# Optimising a nanobody against a TonB family protein from Novosphingobium

The target is a TonB family protein from the bacterium Novosphingobium, and the chain modelled here may be only one domain of it. TonB proteins are best known for passing energy from the inner membrane to transporters in the outer membrane.

Target sequence: MERRFSLAISLMALLVSLPVQADPAATHDNAIVVVSPSLEAWSAQLFKDLDSKLQYPPSLAGMPLHTGVVAVKFNCSDSGAPAGIELQKSSGHRDLDFATMRAVKRISTLHPLPRGLTDDQKYIVRVLFSDTPEDMRAQGEKMRSEAARSNAWFTKGGNVAALEIVPLGG

The site combines a loop running from Gln55 to His66 with one face of a helix carrying Arg94, Asp95, Phe98 and Ala99. The loop is rich in prolines and has two exposed greasy residues, Leu60 and Met63. Phe98 adds an aromatic surface on the helix, with charged groups around it.

The binder is a nanobody, a single antibody domain that binds mainly through three loops, CDR1 to CDR3. Its residues are numbered sequentially along the chain.

Starting design: QVQLQESGGGLVQAGGSLRLSCAASGTLFEIAIIGWYRQAPGKERELVAGIYEDFYINYADSVKSRFTISRDNAKNTVYLQMNSLKPEDTAVYYCAAALTSKPGKTYWGQGTQVTVSS

Modelled complex:
Amino acid sequence: MERRFSLAISLMALLVSLPVQADPAATHDNAIVVVSPSLEAWSAQLFKDLDSKLQYPPSLAGMPLHTGVVAVKFNCSDSGAPAGIELQKSSGHRDLDFATMRAVKRISTLHPLPRGLTDDQKYIVRVLFSDTPEDMRAQGEKMRSEAARSNAWFTKGGNVAALEIVPLGG
Amino acid sequence: QVQLQESGGGLVQAGGSLRLSCAASGTLFEIAIIGWYRQAPGKERELVAGIYEDFYINYADSVKSRFTISRDNAKNTVYLQMNSLKPEDTAVYYCAAALTSKPGKTYWGQGTQVTVSS
């Protein structure tokens, strides 16, 4: 039996400062231009790191295999490590919740953040633990679609010139 | 490679207590879950208790409130405290473990006999 998980990220809106822009003057000699990633690129790298840290809690013979969705909230510390890590929604199973919390704590770095987000921004990652490939695909796609809808405020507001972002829930 | 060694079995009168130990050796940092099974004569082996990390995740209904599983990570040892023992607890008790790196594989100890006399 192969154990699998799927990931989704939802952004919680906070009033945030803008990311530091690259300095074009520094690029002409030996300087490295640091460019903020898109949300999509940042999410992909985050998922790759998180996937390498997630471990499906094993079961022994006769123990129930637990499945479910865990939601974990966190923000980015000044050093880039995740901070303020807390269980947003339990799967109903302590082993799944623990495995997810541990994996989030082990994320190497959240830097560089996507343009328009700062260290005060809250994030919610949702991890699906499932033992069937069909369920993994179907629920994983649903979770990713829901996260994309939740993040629409950010992607729609990618207008740099009109950076008058109204905080959700304010 | 994980090796499991049970100890603490023996003969005990009904109502008494025993503490089983399961010492794990080899590559011990990878053990994610460990537990106890038992097999009475003529019966199939059954799960008694399991522990994930430092908290329990399952007890058989027949042993709830009487048995307690615990883990000492510093010693790589798991304990089964068995109180209020009954003759029907008589069985060979086996320690079992699964590694994080091989979650579908169960490693078994050799077993230790527990005999509860009336």

In the starting model, Ile33 of CDR1 sits against the target's Pro58, Leu60 and Met63. In CDR2, Tyr52 and Phe55 cover the helix around Phe98, while Glu53 pairs with the target's Arg102. CDR3 reaches the loop near Gln55 and Pro58. Everything that follows comes from modelled structures, so each effect on binding is a computed prediction, not a measurement.

## Step 1: Gly104→Asp

This CDR3 substitution is predicted to be harmless, and the working design keeps Gly104. The glycine only grazes the target's Arg3. Aspartate instead contacts Arg4 and forms a salt bridge with it, a natural pairing of opposite charges. The new contact brings no predicted gain, perhaps because it lies at the margin of the interface.

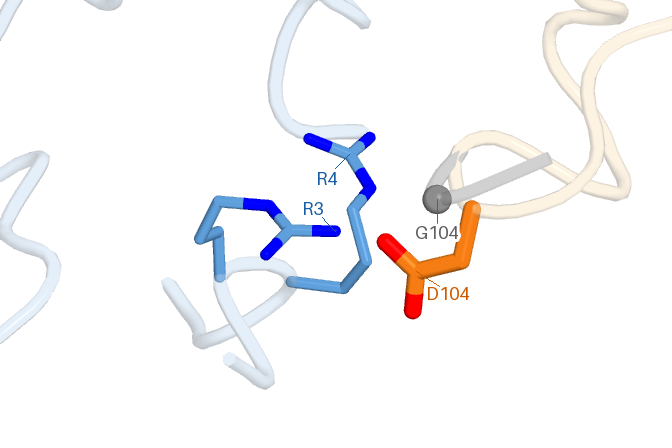
Close-up of Gly104→Asp with the target's Arg3 and Arg4; the old side chain is gray, the new one orange and the target's residues blue. In every panel, a dashed line is a polar contact in that particular model; the text follows the consensus of the predictions, so the two can differ.

## Step 2: Asn58→Tyr

Here the substitution, at the end of CDR2, is predicted to be helpful, so Tyr58 enters the working design. Asparagine makes only marginal contact with the target's Gly62, Met63 and Pro64. Tyrosine settles against Pro64. A likely reason is that its larger, less polar side chain suits this greasy stretch of loop better.

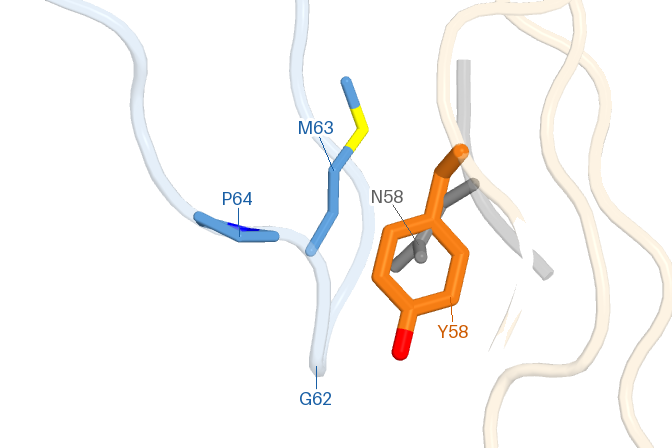
Close-up of Asn58→Tyr with the target's Gly62, Met63 and Pro64.

## Step 3: Phe55→Val

Replacing this CDR2 phenylalanine is also predicted to be helpful, and Val55 is carried forward. Phenylalanine lies against the target's Arg94, Asp95 and Phe98; valine keeps Arg94 and Phe98 but leaves Asp95. Around it, Leu47 gains Gly62, Tyr52 gains Pro58 and Tyr56 gains Met63, while the Glu53 salt bridge to Arg102 and the contact between Ile57 and Met63 disappear. The smaller side chain may let its neighbours settle closer to the loop.

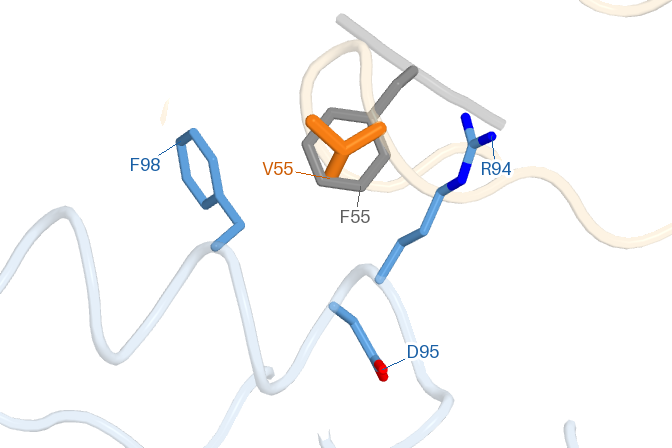
Close-up of Phe55→Val with the target's Arg94, Asp95 and Phe98.

## Step 4: Thr100→Ile

In CDR3, this substitution is predicted to be harmless; Thr100 stays. Both side chains rest on the target's Gln55 and Pro58. With isoleucine in place, the binder's Ile31 also touches Phe98 and Leu47 touches Leu60, yet the model foresees no real benefit. The contacts do not say why.

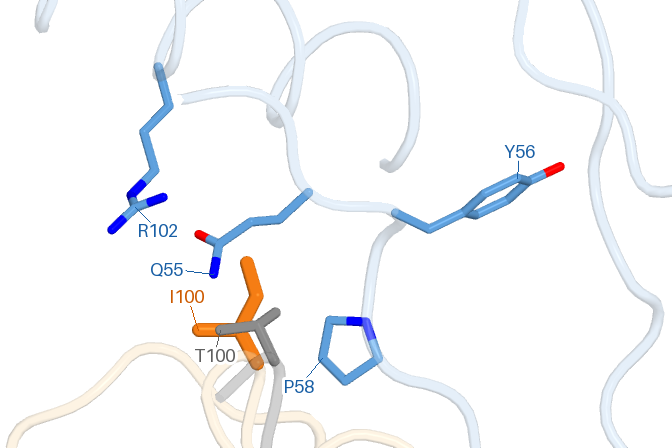
Close-up of Thr100→Ile with the target's Gln55, Tyr56, Pro58 and Arg102.

## Step 5: Tyr56→His

The prediction for this CDR2 substitution is harmful, and the working design retains Tyr56. Tyrosine bridges the two parts of the site, touching Met63 and His66 on the loop and Asp95 on the helix. Histidine holds on to His66 and Asp95 but loses Met63. Being smaller and more polar, it is probably a poorer partner for that greasy side chain.

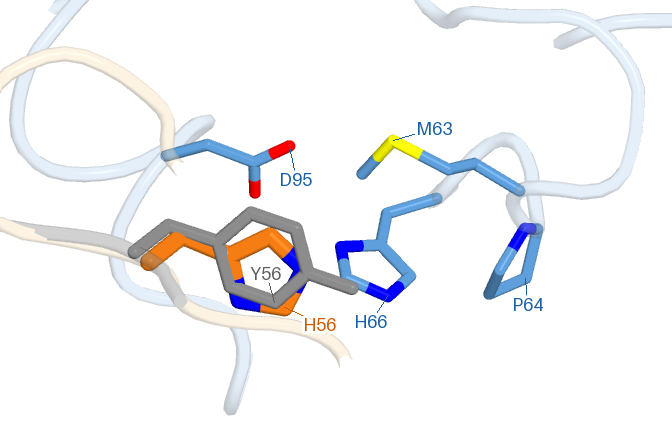
Close-up of Tyr56→His with the target's Met63, Pro64, His66 and Asp95.

## Step 6: Thr100→Glu

Glutamate at this CDR3 position is predicted to be harmless, leaving Thr100 in place. Threonine touches Gln55 and Pro58. Glutamate keeps Gln55, gives up Pro58 and forms a salt bridge with the target's Arg102. The charge pairing is sensible, and it may roughly offset the lost contact.

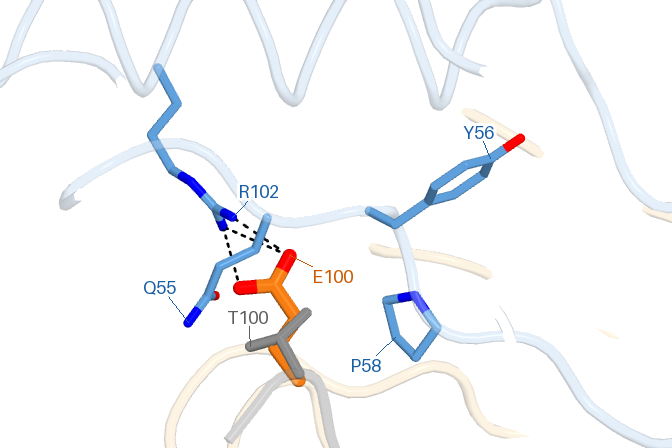
Close-up of Thr100→Glu with the target's Gln55, Tyr56, Pro58 and Arg102.

## Step 7: Ile33→Arg

Arginine at the centre of CDR1 is predicted to be harmful, so Ile33 remains. Isoleucine sits on Pro58, Ser59, Leu60 and Met63. Arginine still touches Leu60 and Met63, hydrogen-bonds to the backbone of Pro58 and pairs with Asp95, and Glu53 regains its salt bridge with Arg102. In exchange, Leu47 loses Gly62, Tyr52 loses Pro58 and Tyr56 loses Met63. The longer side chain probably disturbs the packing around it, at a cost the new polar contacts do not repay.

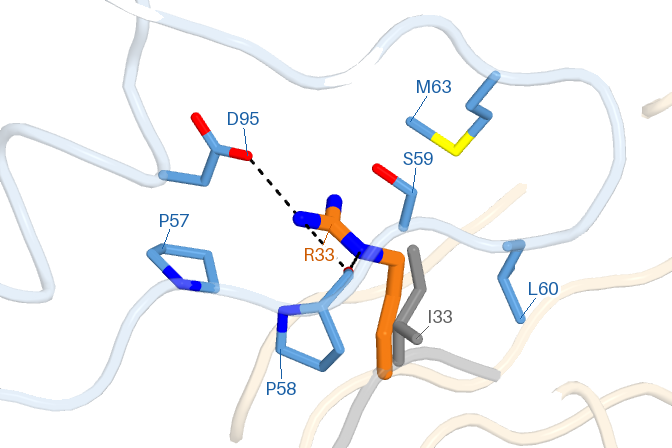
Close-up of Ile33→Arg with the target's Pro57, Pro58, Ser59, Leu60, Met63 and Asp95.

## Step 8: Tyr58→Leu

Exchanging the tyrosine gained earlier for leucine is predicted to be harmless; the working design keeps Tyr58. Tyrosine now touches Met63 and Pro64, and leucine only Met63. Elsewhere, Tyr37 gains Ala61 and Glu53 regains Arg102, while Ile33 loses Ser59 and Tyr56 loses Met63. Greasy surface, rather than an aromatic ring in particular, may be what counts here.

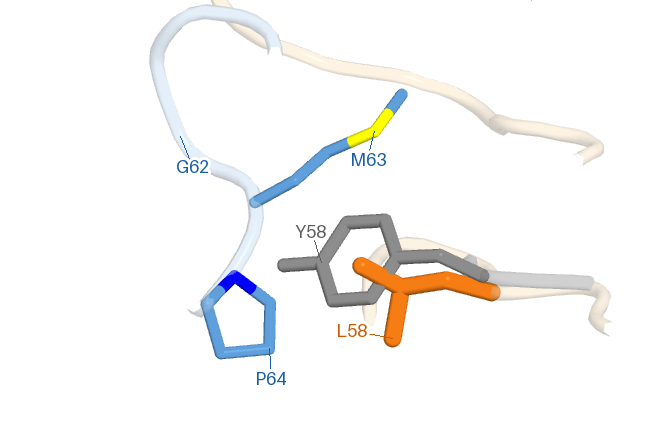
Close-up of Tyr58→Leu with the target's Gly62, Met63 and Pro64.

## Step 9: Ile33→Tyr

Tyrosine in this CDR1 position is predicted to be severely harmful, and Ile33 is retained. The contacts look deceptively good: tyrosine still meets Pro58, Leu60 and Met63, losing only Ser59, and Tyr56 gains a hydrogen bond to the target's His66. The likeliest explanation is size, with too little room for a bulky ring.

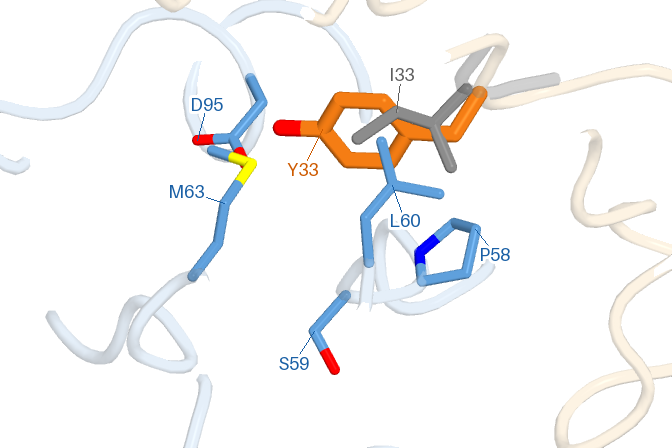
Close-up of Ile33→Tyr with the target's Pro58, Ser59, Leu60, Met63 and Asp95.

## Step 10: Ile57→Thr

This CDR2 substitution is predicted to be harmless, and Ile57 stays. In the working design the isoleucine has no steady contact with the target, and neither does the threonine. With no direct role at the interface, the position plausibly tolerates the change to a more polar side chain.

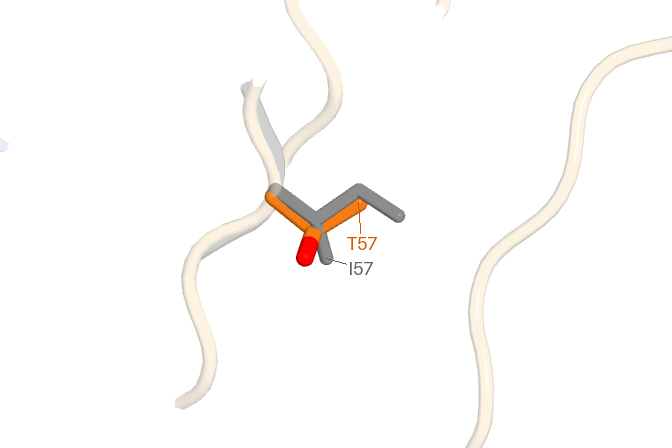
Close-up of Ile57→Thr, where no target residue is close enough to be drawn.

## Step 11: Ile33→Thr

Threonine at the CDR1 centre is predicted to be helpful, and Thr33 joins the working design. It keeps the contacts with Pro58, Leu60 and Met63, gives up Ser59 and adds a side-chain hydrogen bond to the backbone of Pro58. A plausible reading is that a small side chain fits here, whereas arginine and tyrosine are too large.

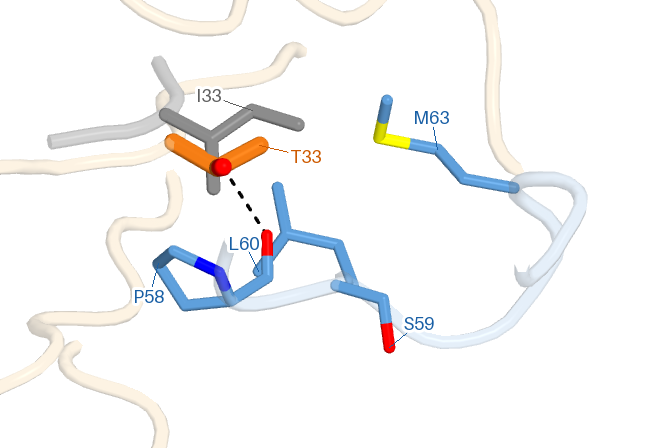
Close-up of Ile33→Thr with the target's Pro58, Ser59, Leu60 and Met63.

## Step 12: Tyr52→Gly

Glycine here in CDR2 is predicted to be severely harmful, so Tyr52 is kept. The tyrosine spans both halves of the site, covering Pro57 and Pro58 on the loop and Asp95 and Phe98 on the helix. Glycine makes no steady contact, and the neighbouring Val55 loses Phe98 as well. Removing a large aromatic side chain presumably leaves much of this surface uncovered.

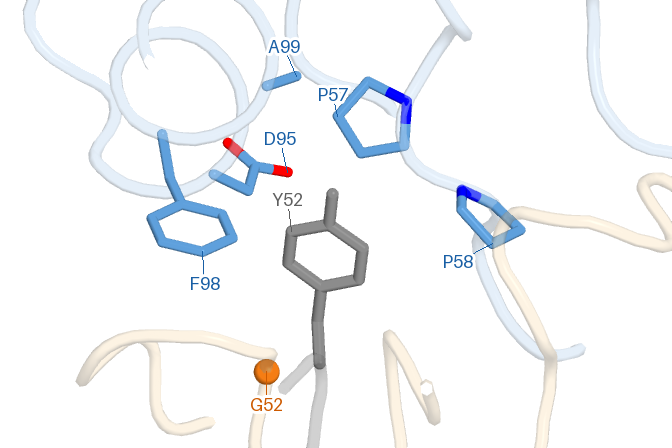
Close-up of Tyr52→Gly with the target's Pro57, Pro58, Asp95, Phe98 and Ala99.

## Step 13: Ala97→Tyr

In CDR3, this substitution is predicted to be harmless, and Ala97 remains. Both the alanine and the much larger tyrosine make only slight contact with the target's Leu60. The added bulk apparently finds nothing new to hold on the target.

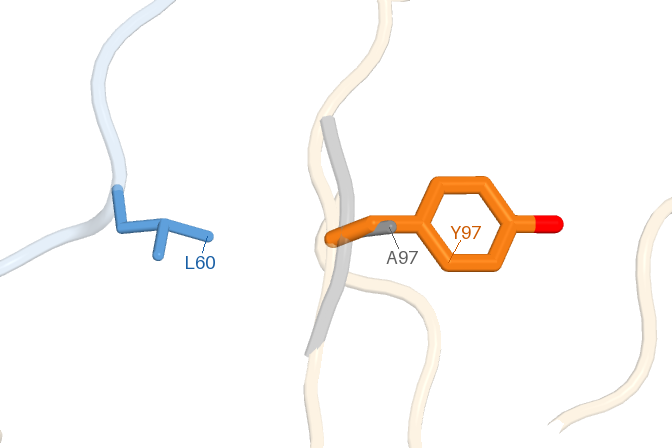
Close-up of Ala97→Tyr with the target's Leu60.

## Step 14: Tyr56→Gly

The loss of this CDR2 side chain is predicted to be severely harmful; Tyr56 stays. Its contacts with Met63, His66 and Asp95 all vanish, and Tyr58 loses Met63 too. The result fits the histidine substitution, where a partial loss of contact comes with a smaller predicted penalty.

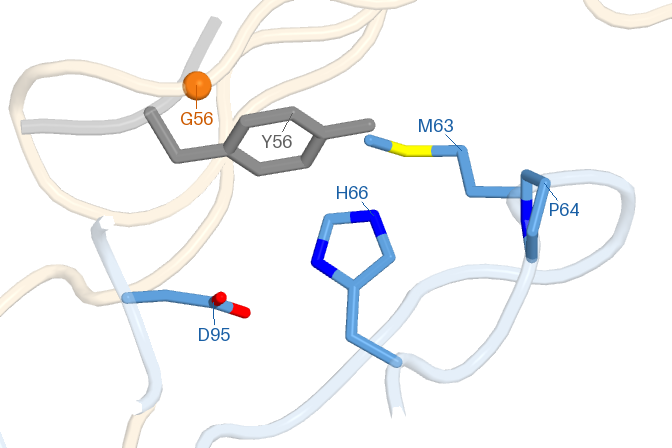
Close-up of Tyr56→Gly with the target's Met63, Pro64, His66 and Asp95.

## Step 15: Ala96→Trp

Tryptophan at the base of CDR3 is predicted to be severely harmful, and the working design holds on to Ala96. Both residues touch Leu60, and Thr100 merely trades its packing on Gln55 for a backbone hydrogen bond to it. These contacts do not account for so large an effect; crowding by the bulky side chain is a reasonable guess.

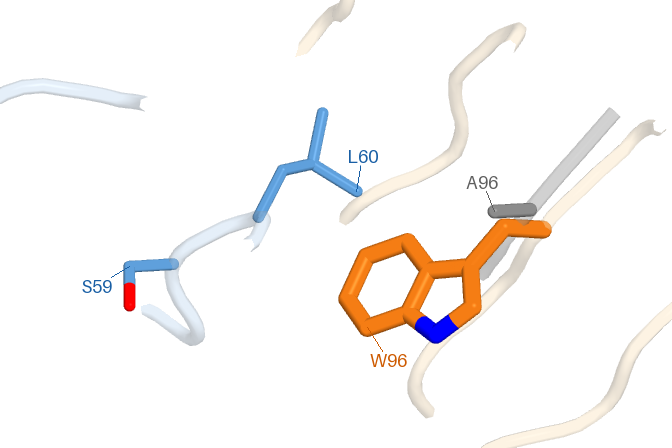
Close-up of Ala96→Trp with the target's Ser59 and Leu60.

## Step 16: Thr100→Glu

Tried again now that Thr33 is present, this substitution is still predicted to be harmless, and Thr100 is kept. Threonine now hydrogen-bonds to Gln55 as well as touching it and Pro58. Glutamate keeps only the packing on Gln55 and again pairs with Arg102. One set of contacts seems to stand in for the other.

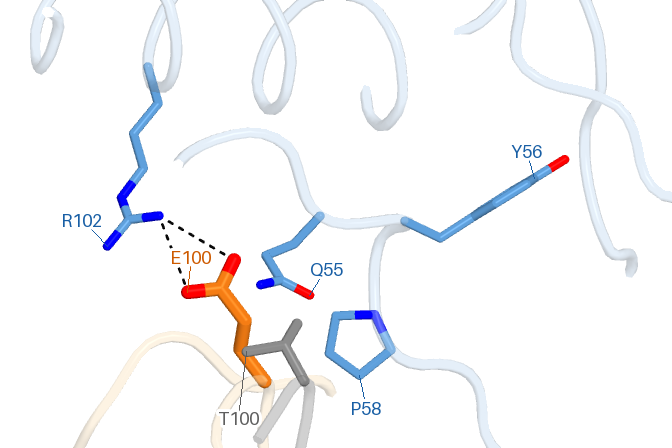
Close-up of Thr100→Glu in the later design, with the target's Gln55, Tyr56, Pro58 and Arg102.

## Step 17: Gly50→Arg

Arginine at the start of CDR2 is predicted to be severely harmful, so Gly50 remains. Glycine just grazes Met63, whereas arginine lies on Leu60 and Met63, and the binder's Thr106 gains contact with Ala61, including a hydrogen bond to its backbone. Meanwhile Thr33 loses Met63, Leu47 loses Gly62 and Tyr52 loses Pro58. A large, charged side chain probably displaces better-fitting neighbours.

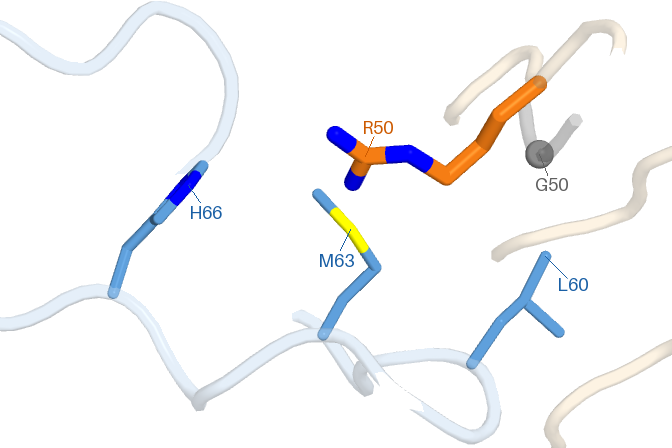
Close-up of Gly50→Arg with the target's Leu60, Met63 and His66.

## Step 18: Ala98→Gln

This CDR3 substitution is predicted to be harmless, and Ala98 stays. Alanine rests on Pro58 and Leu60. Glutamine keeps Pro58, loses Leu60 and hydrogen-bonds to the backbone of Ser59, while Thr100 swaps its packing on Gln55 for a backbone hydrogen bond. Polar and greasy contacts appear to balance.

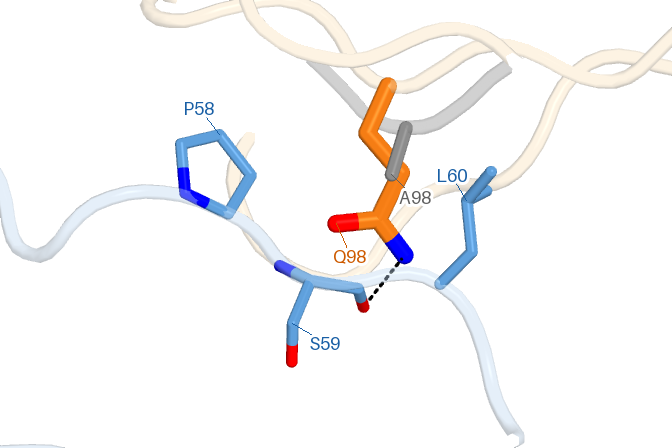
Close-up of Ala98→Gln with the target's Pro58, Ser59 and Leu60.

## The overall best design

The best design is the one carrying Asn58→Tyr, Phe55→Val and Ile33→Thr. It is predicted to bind far better than the starting design, and its modelled interface is a confident one.

Final design: QVQLQESGGGLVQAGGSLRLSCAASGTLFEIATIGWYRQAPGKERELVAGIYEDVYIYYADSVKSRFTISRDNAKNTVYLQMNSLKPEDTAVYYCAAALTSKPGKTYWGQGTQVTVSS

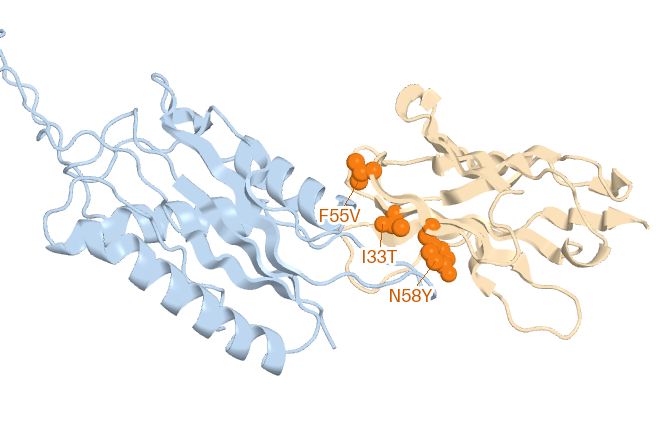
The whole final complex, with the target pale blue, the binder pale orange and the side chains that differ from the start shown as orange spheres.

## What this target wants from a binder

The predictions favor a CDR2 that grips both the proline-rich loop and the helix. Tyr52 and Tyr56 carry much of that work. Glycine at either position is predicted to be severely harmful, and even histidine at 56 falls short, so a large aromatic side chain is the safer choice at both.

Position 58 favors a sizeable greasy side chain against Met63 and Pro64, with tyrosine and leucine predicted to be about equal. At 55, valine is predicted to improve on phenylalanine beside Phe98, though no other residue is tested there.

Near Leu60 and Met63, the predictions favor compactness. Threonine suits position 33 better than isoleucine, while arginine and tyrosine are harmful. Gly50 and Ala96 are also best left small, judging by the single large replacement tried at each.

CDR3 is more forgiving at 97, 98, 100 and 104, where the substitutions tried make little predicted difference. Salt bridges to Arg4 or Arg102 add no predicted benefit there, and one to Asp95 does not rescue arginine at 33. The broader lesson is to avoid judging a substitution by the contacts it gains: on this target, a new contact helps little if the side chain making it disturbs a well-packed centre.